The target is the ferrous-iron efflux pump FieF from Sporotomaculum syntrophicum.

Target sequence: MVALLIVKEAGDLCRNAFDYLLDSKLTDTEEAKIIAVIEKHGDKFKGFHKLKTRKSGNMRHIDFHITVDPYTTALELHEITGCLKKAMWEEFQNTRVNIHVDPVGEEDQ

Starting nanobody, numbered sequentially rather than by an antibody scheme: QVQLQESGGGLVQPGGSLRLSCTASESNVNLLIVGWYRQISGKERELVARIIWKYGTTDYSDSVKGRFTITRDNTKNTVYLQMNSLKRGDTAVYYCNAFILIDDEVQQIWGQGTQVTVSS

A model of the two together, with the target as the first chain:
Amino acid sequence: MVALLIVKEAGDLCRNAFDYLLDSKLTDTEEAKIIAVIEKHGDKFKGFHKLKTRKSGNMRHIDFHITVDPYTTALELHEITGCLKKAMWEEFQNTRVNIHVDPVGEEDQ
Amino acid sequence: QVQLQESGGGLVQPGGSLRLSCTASESNVNLLIVGWYRQISGKERELVARIIWKYGTTDYSDSVKGRFTITRDNTKNTVYLQMNSLKRGDTAVYYCNAFILIDDEVQQIWGQGTQVTVSS
Repeated sequence: MVALLIVKEAGDLCRNAFDYLLDSKLTDTEEAKIIAVIEKHGDKFKGFHKLKTRKSGNMRHIDFHITVDPYTTALELHEITGCLKKAMWEEFQNTRVNIHVDPVGEEDQ
Repeated sequence: QVQLQESGGGLVQPGGSLRLSCTASESNVNLLIVGWYRQISGKERELVARIIWKYGTTDYSDSVKGRFTITRDNTKNTVYLQMNSLKRGDTAVYYCNAFILIDDEVQQIWGQGTQVTVSS
């Protein structure tokens, strides 16, 4: 019984160390905060999908798609995405934000 | 304050079905994410399924994909978890969980938990 417990504890420690060395998803609370930021600006776009998060060392990587009206101008898109990136940086220092823009009807491409 | 009211747990045979429900106590609460976690005896609490309230986007753990379905009723601030093809490994306490937004602050709230037991 003790030997089996020791093997289990050693296996758990190795698994935890391995997970630390690999990129891992942000916490559920961190993802909720990301979604809150996105929703705060939700009047500027039609939808949001494909949130992917990871933490690599000290850097948080936040990737997501927003859906926009197909006739949104380049200036409007620049302002929308810039506003979202700034809001994310204010919430999570040391963050790389990548925002993909999909026109309505092209969300799954 | 906002509370989550859960129902629907119980005892079921392998292959059976159960439907859990979870209702937020206040109708004007700003729900961000609502979902279900479970705690299998001897394990840490784990995500089962979640729905992003505004957009309806769902996410499932791999162990339940194709068997469980999360749905919402916006008019009742209620989330349902339909659990089909239940296995003994699904035996756990299931907790409703919500992330809500109050004054630009994300808060997490939990239900009381409901026991689901799959046993022959």

Every structure and binding outcome described here comes from computation, and none has been measured.

The first trial makes two substitutions in the binder's CDR2, Arg50→Tyr and Thr57→Ser. Arg50 forms a salt bridge with target Glu31 while lying near the like charge of target Lys25, and Thr57 only grazes target Phe48. Predicted binding is greatly reduced, so the starting design remains the running best. The variant cannot be placed reliably on the target, which leaves no new contacts to inspect. Losing the salt bridge is a plausible cause, though the two substitutions cannot be separated here.

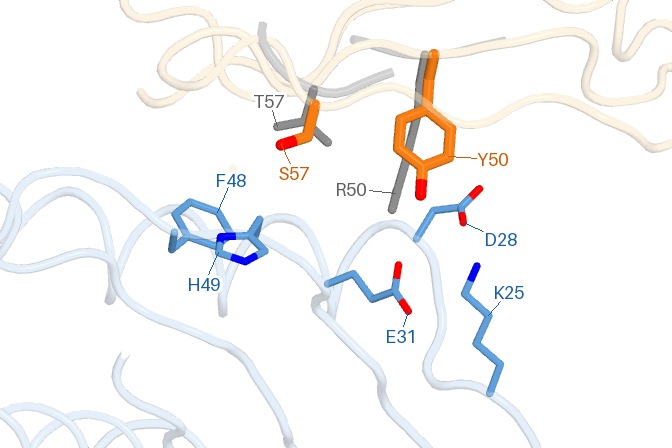
Arg50→Tyr and Thr57→Ser, with old side chains in gray, new ones in orange, and target Lys25, Asp28, Glu31, Phe48 and His49 in blue. Only one of the repeated predictions is pictured each time, with dashes for its possible hydrogen bonds; the description keeps to bonds found in a majority of the models.

Trial 2 combines Leu32→Glu in the binder's CDR1 with Phe99→Leu in CDR3. Both original residues rest on a target helix, Leu32 against Ala36 and Phe99 against Asp28, Thr29 and Ala32. The pair ranks far lower than the start and is dropped. No dependable binding geometry emerges. A carboxylate may be a poor substitute for leucine against a helix already rich in acidic residues, but this trial alone cannot assign the blame.

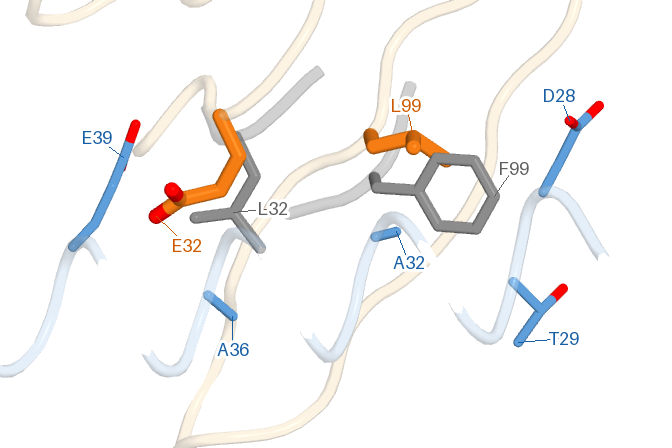
Leu32→Glu and Phe99→Leu, with target Asp28, Thr29, Ala32, Ala36 and Glu39.

In trial 3 the binder receives Tyr55→Arg in CDR2 and Val106→Phe in CDR3. Tyr55 lies against target Glu39, Gly47 and Phe48, and Val106 against target Ala32 and Lys33. Predicted affinity decreases sharply, and neither substitution is kept. Arg55 gains a salt bridge to Glu39 and a hydrogen bond to the backbone of target Lys46, but gives up Phe48, while Phe106 retains only Ala32. The new polar contacts apparently fail to make up for the lost aromatic packing, the extra bulk at position 106, or both.

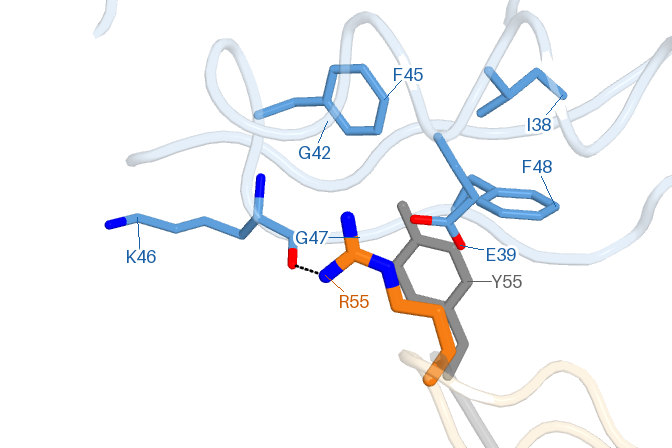
Tyr55→Arg, with target residues including Glu39, Lys46, Gly47 and Phe48.

Trial 4 makes one substitution, Asn30→His, at a CDR1 position that has no lasting contact with the target. Predicted binding is improved, and this design becomes the running best. His30 forms a hydrogen bond to target Glu39, while binder Tyr55 shifts its packing from Glu39 to target Ile38. Histidine reaches a little farther than asparagine, which probably lets a previously idle position engage the carboxylate.

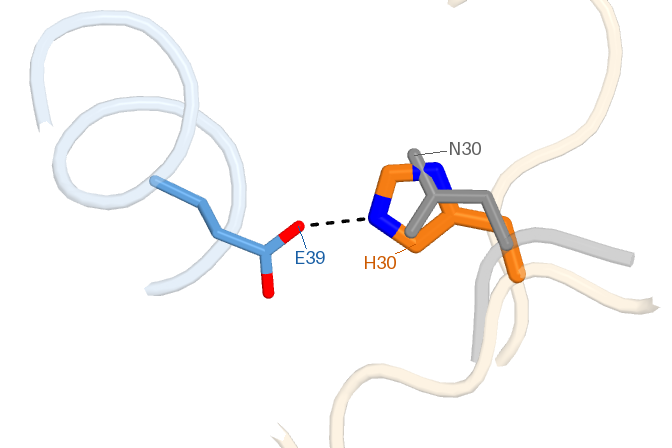
Asn30→His, shown with target Glu39.

With His30 in place, trial 5 makes Phe99→Leu and Gln108→Glu in CDR3. Phe99 covers target Asp28, Thr29 and Ala32, whereas Gln108 just brushes Thr29. Predicted binding is essentially unchanged, and the running best stays. Leu99 holds Asp28 and Ala32, and Glu108 comes near the like charge of Asp28. Binder Leu32, Ile33 and Val106 pick up packing against target Ala32, Glu31 and Thr29, respectively. Small gains and losses may cancel, or neither substitution may matter much.

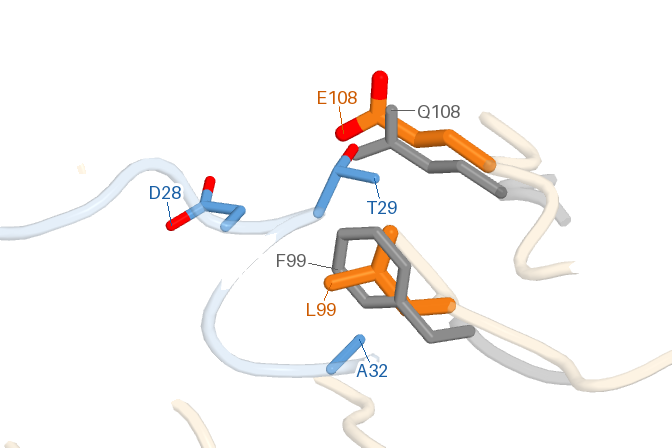
Phe99→Leu and Gln108→Glu, with target Asp28, Thr29 and Ala32.

Trial 6 alters adjacent CDR1 residues with Leu31→Ser and Leu32→Gln. Leu31 has only a glancing contact with target Glu39, and Leu32 sits against target Ala36. The predicted effect is strongly negative, and the pair is discarded. Ser31 stays at the margin, while Gln32 finds no stable partner. The His30 hydrogen bond to Glu39 disappears, as does the packing of binder Lys54 there, and Tyr55 slips back from Ile38 to Glu39. Removing these nonpolar side chains may unseat CDR1, with position 32 the likelier cause given its firmer original contact.

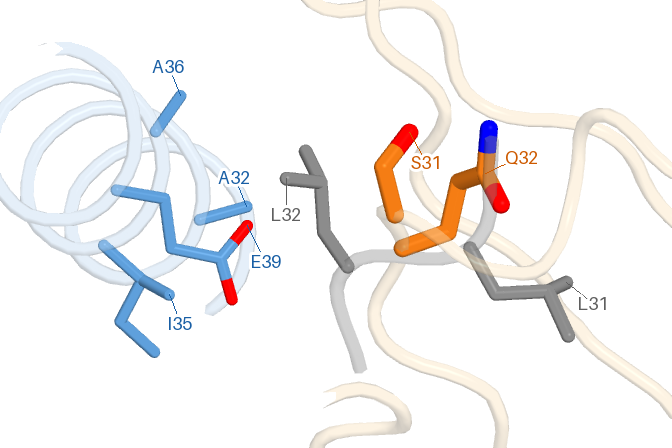
Leu31→Ser and Leu32→Gln, with target Ala32, Ile35, Ala36 and Glu39.

Trial 7 takes Gln108→Glu alone, changing the CDR3 residue that skims target Thr29. The variant ranks about level with the running best and is not adopted. Glu108 makes the same faint contact, this time without a close approach to target Asp28. The position seems too peripheral for the added charge to count, which also suggests that Phe99→Leu is close to neutral in trial 5.

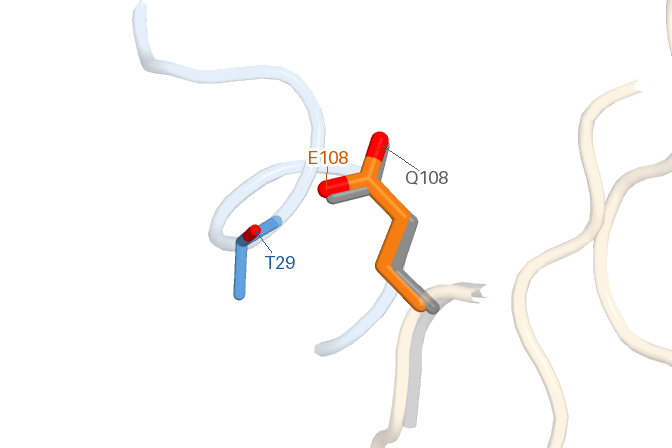
Gln108→Glu, shown with target Thr29.

Trial 8 introduces two beta-branched residues into the binder, Leu32→Val and Phe99→Thr. The leucine contacts target Ala36, and the phenylalanine spans target Asp28, Thr29 and Ala32. By the model, this variant is much less likely to bind, so it is set aside. Val32 meets target Ala32 and Ile35 instead of Ala36, Thr99 reaches only Ala32, and binder Tyr55 loses target Ile38. Both new side chains are shorter and probably cover the helix less well, although their separate costs are unknown.

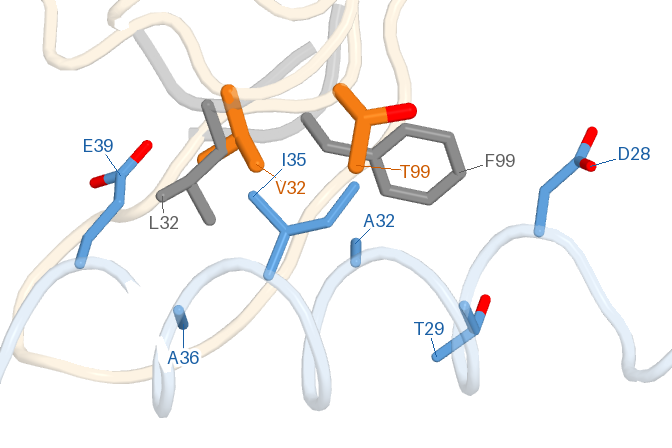
Leu32→Val and Phe99→Thr, with target Asp28, Thr29, Ala32, Ile35, Ala36 and Glu39.

Trial 9 pairs Thr57→Gly in CDR2 with Phe99→Leu in CDR3. In the running best, Thr57 hydrogen-bonds to the backbone of target Phe48, and Phe99 lies over target Asp28, Thr29 and Ala32. Predicted affinity increases, and both substitutions join His30 in the new running best. Leu99 keeps the phenylalanine's partners, while Gly57 has no persistent contact. Binder Arg50 gains a salt bridge to Asp28, and binder Leu32 and Ile33 add packing against target Ala32 and Glu31, respectively. In exchange, binder Ile52 leaves Phe48, and Tyr55 leaves target Ile38 and Gly47. One reading is that a small, flexible glycine lets CDR2 settle differently, and that this is worth more than the lost hydrogen bond.

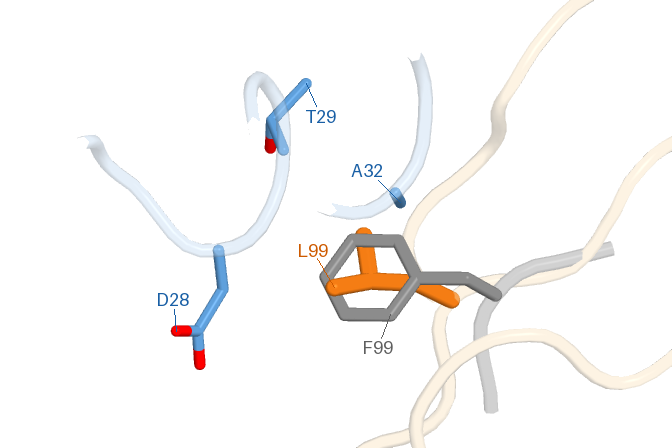
Phe99→Leu, with target Asp28, Thr29 and Ala32.

Trial 10 tests Leu32→His, at a CDR1 residue that now touches both Ala32 and Ala36 of the target. Predicted binding is severely reduced, and leucine stays. The model finds no convincing placement for the variant. Because this substitution comes alone, it shows directly that the prediction is sensitive to binder position 32. The alanine methyl groups likely suit an aliphatic partner much better than a rigid, polar ring.

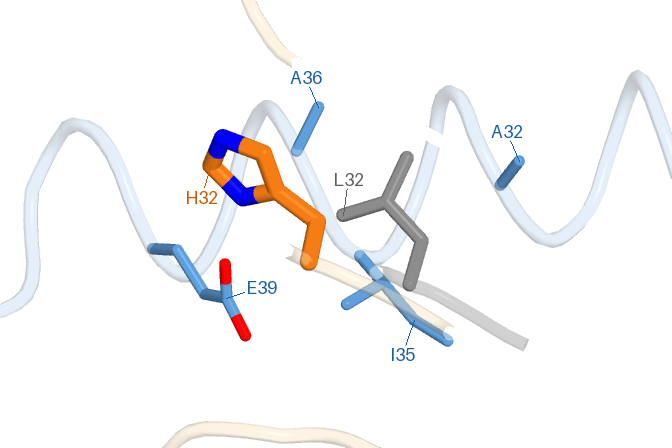
Leu32→His, with target Ala32, Ile35, Ala36 and Glu39.

In trial 11, Leu99→Phe restores the original CDR3 residue where leucine contacts target Asp28, Thr29 and Ala32. The predicted effect is about neutral, and the running best keeps Leu99. Phenylalanine touches the same residues. Since the two side chains perform alike with Gly57 present, the gain in trial 9 most likely comes from Thr57→Gly, even though glycine itself makes no steady contact.

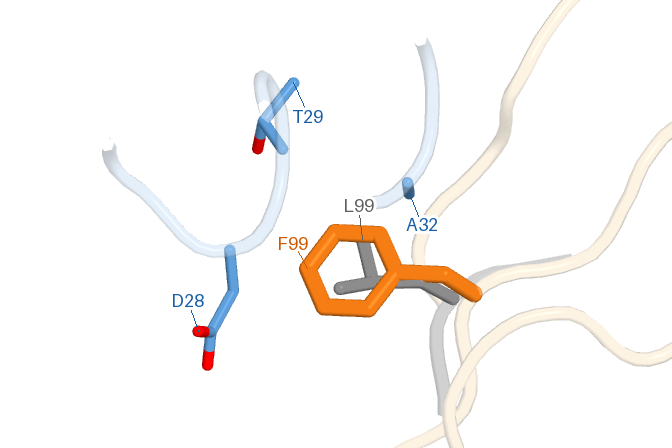
Leu99→Phe, with target Asp28, Thr29 and Ala32.

Trial 12 makes Tyr55→Leu and Leu99→Ser in the binder. Tyr55 now rests against target Phe48 and His49 and hydrogen-bonds to the backbone of target Lys50 and Leu51, while Leu99 covers target Asp28, Thr29 and Ala32. This design ranks far lower and is not carried forward. Leu55 retains only Phe48, and Ser99 scarcely reaches Ala32. Binder Ile52 and Lys54 also lose their packing against target Leu51 and Phe48, respectively. Leucine has neither tyrosine's ring nor its hydroxyl, and serine is very short, so either change could account for the decline.

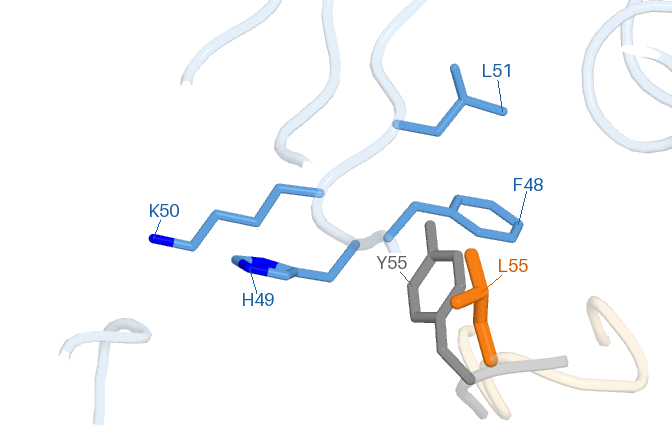
Tyr55→Leu, with target Phe48, His49, Lys50 and Leu51.

Trial 13 is Arg50→Lys in CDR2, where arginine bridges to target Asp28 and Glu31 close to target Lys25. Predicted affinity hardly moves, and Arg50 is retained. Lysine preserves both salt bridges and the proximity to Lys25, which now pairs with binder Asp59. A positive charge on a long side chain appears sufficient here, with no special need for the guanidinium group.

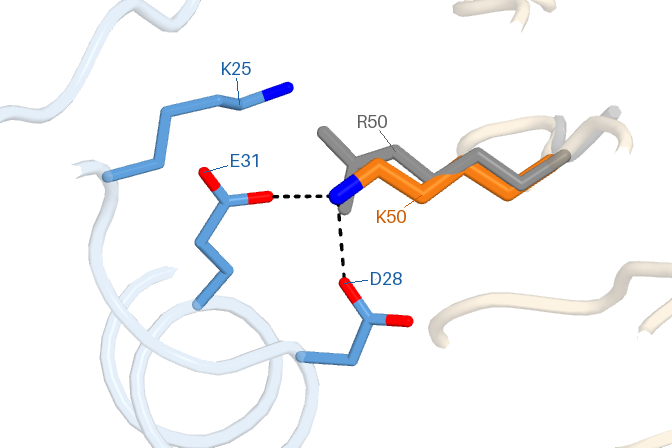
Arg50→Lys, with target Lys25, Asp28 and Glu31.

Trial 14 combines Leu32→Glu with Arg50→Lys. The binder's leucine lies on target Ala32 and Ala36, and its arginine pairs with target Asp28 and Glu31. There is a large negative effect on predicted binding, so the running best stands. The lysine again keeps the salt bridges. Glu32, however, leaves the alanines for target Ile35 and approaches the negative charge of target Glu39, which loses its contact with binder Lys54. Since Arg50→Lys alone is neutral, the glutamate is the probable cause, through lost packing and charge repulsion. The same explanation fits trial 2.

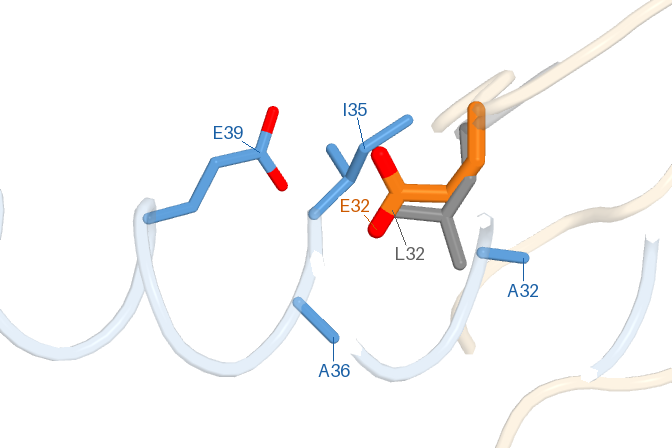
Leu32→Glu, with target Ala32, Ile35, Ala36 and Glu39.

Trial 15 places Leu99→Met at the CDR3 position facing target Asp28, Thr29 and Ala32. By the model, the variant is about as likely to bind as the running best, which it does not replace. Methionine covers the same patch, and binder Asp59 forms a salt bridge with target Lys25. This part of the helix seems to accept nonpolar side chains of quite different shapes.

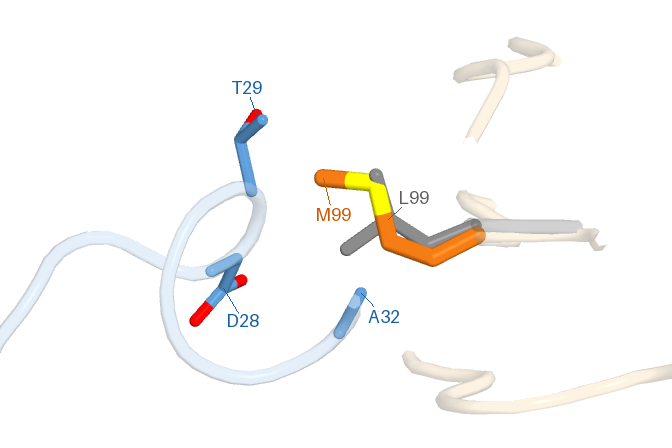
Leu99→Met, with target Asp28, Thr29 and Ala32.

Trial 16 brings together Leu32→Pro in CDR1 and Ile52→Val in CDR2. Leu32 contacts target Ala32 and Ala36, and Ile52 lies against target Ile35 and Leu51. Predicted affinity decreases steeply, and both substitutions are dropped. The modelled complex is too uncertain for its contacts to explain why. Proline could distort CDR1 at an already sensitive position, and the shorter valine could add to the loss.

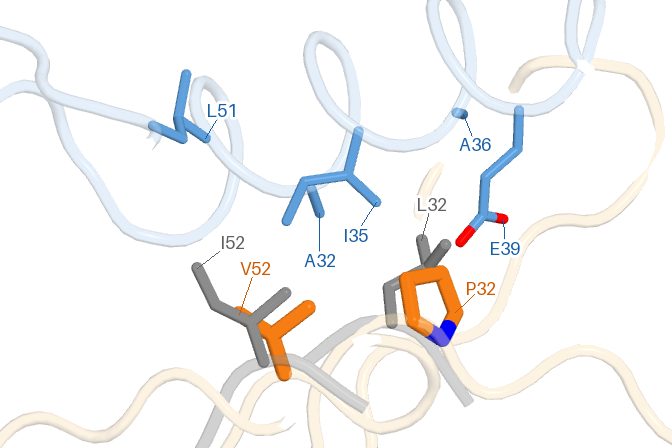
Leu32→Pro and Ile52→Val, with target Ala32, Ile35, Ala36, Glu39 and Leu51.

In trial 17, Arg50→Trp replaces the binder's salt-bridge partner for target Asp28 and Glu31. The design ranks much lower, and arginine stays. No trustworthy bound arrangement is found. Tryptophan is bulky and uncharged, so it probably leaves the two carboxylates without a counter-charge and may crowd the interface. That agrees with the tolerance of lysine and with the decline of the tyrosine-containing pair in trial 1.

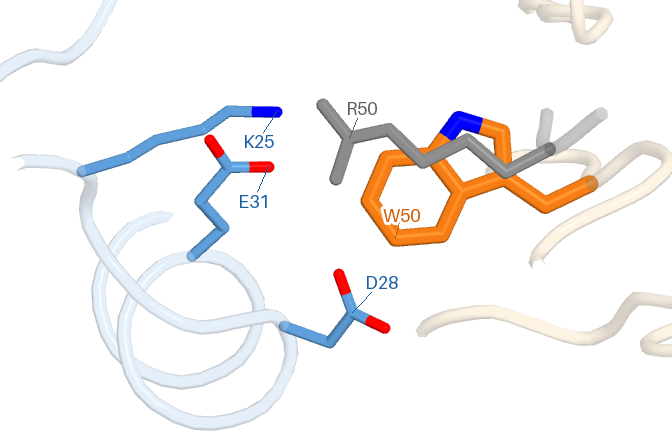
Arg50→Trp, with target Lys25, Asp28 and Glu31.

Trial 18 makes Leu99→Asn, putting an amide where the CDR3 leucine meets target Asp28, Thr29 and Ala32. Predicted binding is about unchanged, and Leu99 remains. Asn99 no longer lies against Asp28, but it still touches Thr29 and Ala32 and adds a hydrogen bond to Thr29. Binder Gln108 also hydrogen-bonds to Thr29, and binder Asp59 pairs with target Lys25. These polar contacts may offset the lost packing, so position 99 apparently need not be hydrophobic.

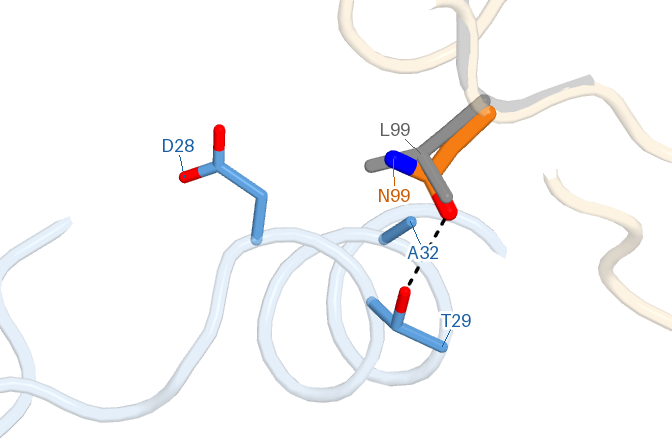
Leu99→Asn, with target Asp28, Thr29 and Ala32.

The best design overall is the one from trial 9, carrying Asn30→His, Thr57→Gly and Phe99→Leu. It ranks far higher than the start, and its interface is predicted with confidence.

Final nanobody sequence: QVQLQESGGGLVQPGGSLRLSCTASESNVHLLIVGWYRQISGKERELVARIIWKYGGTDYSDSVKGRFTITRDNTKNTVYLQMNSLKRGDTAVYYCNALILIDDEVQQIWGQGTQVTVSS

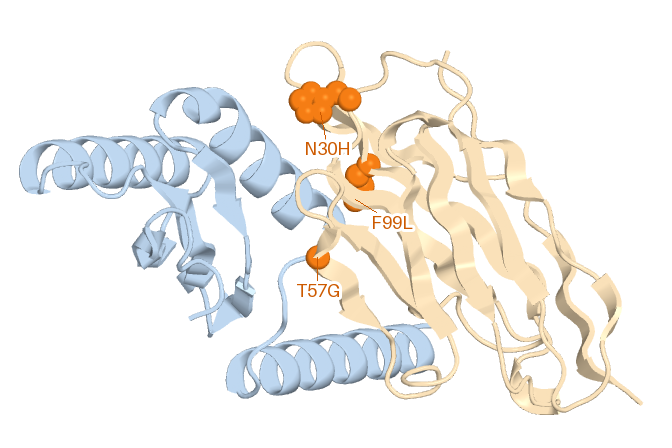
The whole final complex, with the target in pale blue, the binder in pale orange and the side chains that differ from the start as orange spheres.

The predictions favor a binder that covers the nonpolar face of the target helix, formed by Ala32, Ile35 and Ala36, and supplies partners for the acidic residues on either side. On that face, binder position 32 does best with leucine, supported by binder Ile33, Ile52, Leu101 and Val106. Toward target Asp28 and Glu31, the model prefers arginine or lysine at binder position 50, alongside a hydrogen bond from framework Tyr37 to Asp28. Toward target Glu39, it prefers histidine to asparagine at binder position 30.

Beside the helix, binder Tyr55 offers both a ring for target Phe48 and His49 and hydrogen bonds to the following loop, although its replacements come only in pairs. Glycine is favored over threonine at binder position 57, probably for an indirect effect on fit. Binder position 99 is more permissive, with phenylalanine, leucine, methionine and asparagine ranking alike, and position 108 accepts glutamine or glutamate.

The predictions argue most clearly against histidine or glutamate at binder position 32 and tryptophan at 50. Evidence from paired substitutions also counsels against glutamine, valine or proline at 32, tyrosine at 50, arginine or leucine at 55, and the short serine or threonine at 99. An extra salt bridge does not by itself raise predicted affinity, and the favored designs add polar contacts while keeping the leucine on the target's alanines and the positive charge beside its Asp28 and Glu31.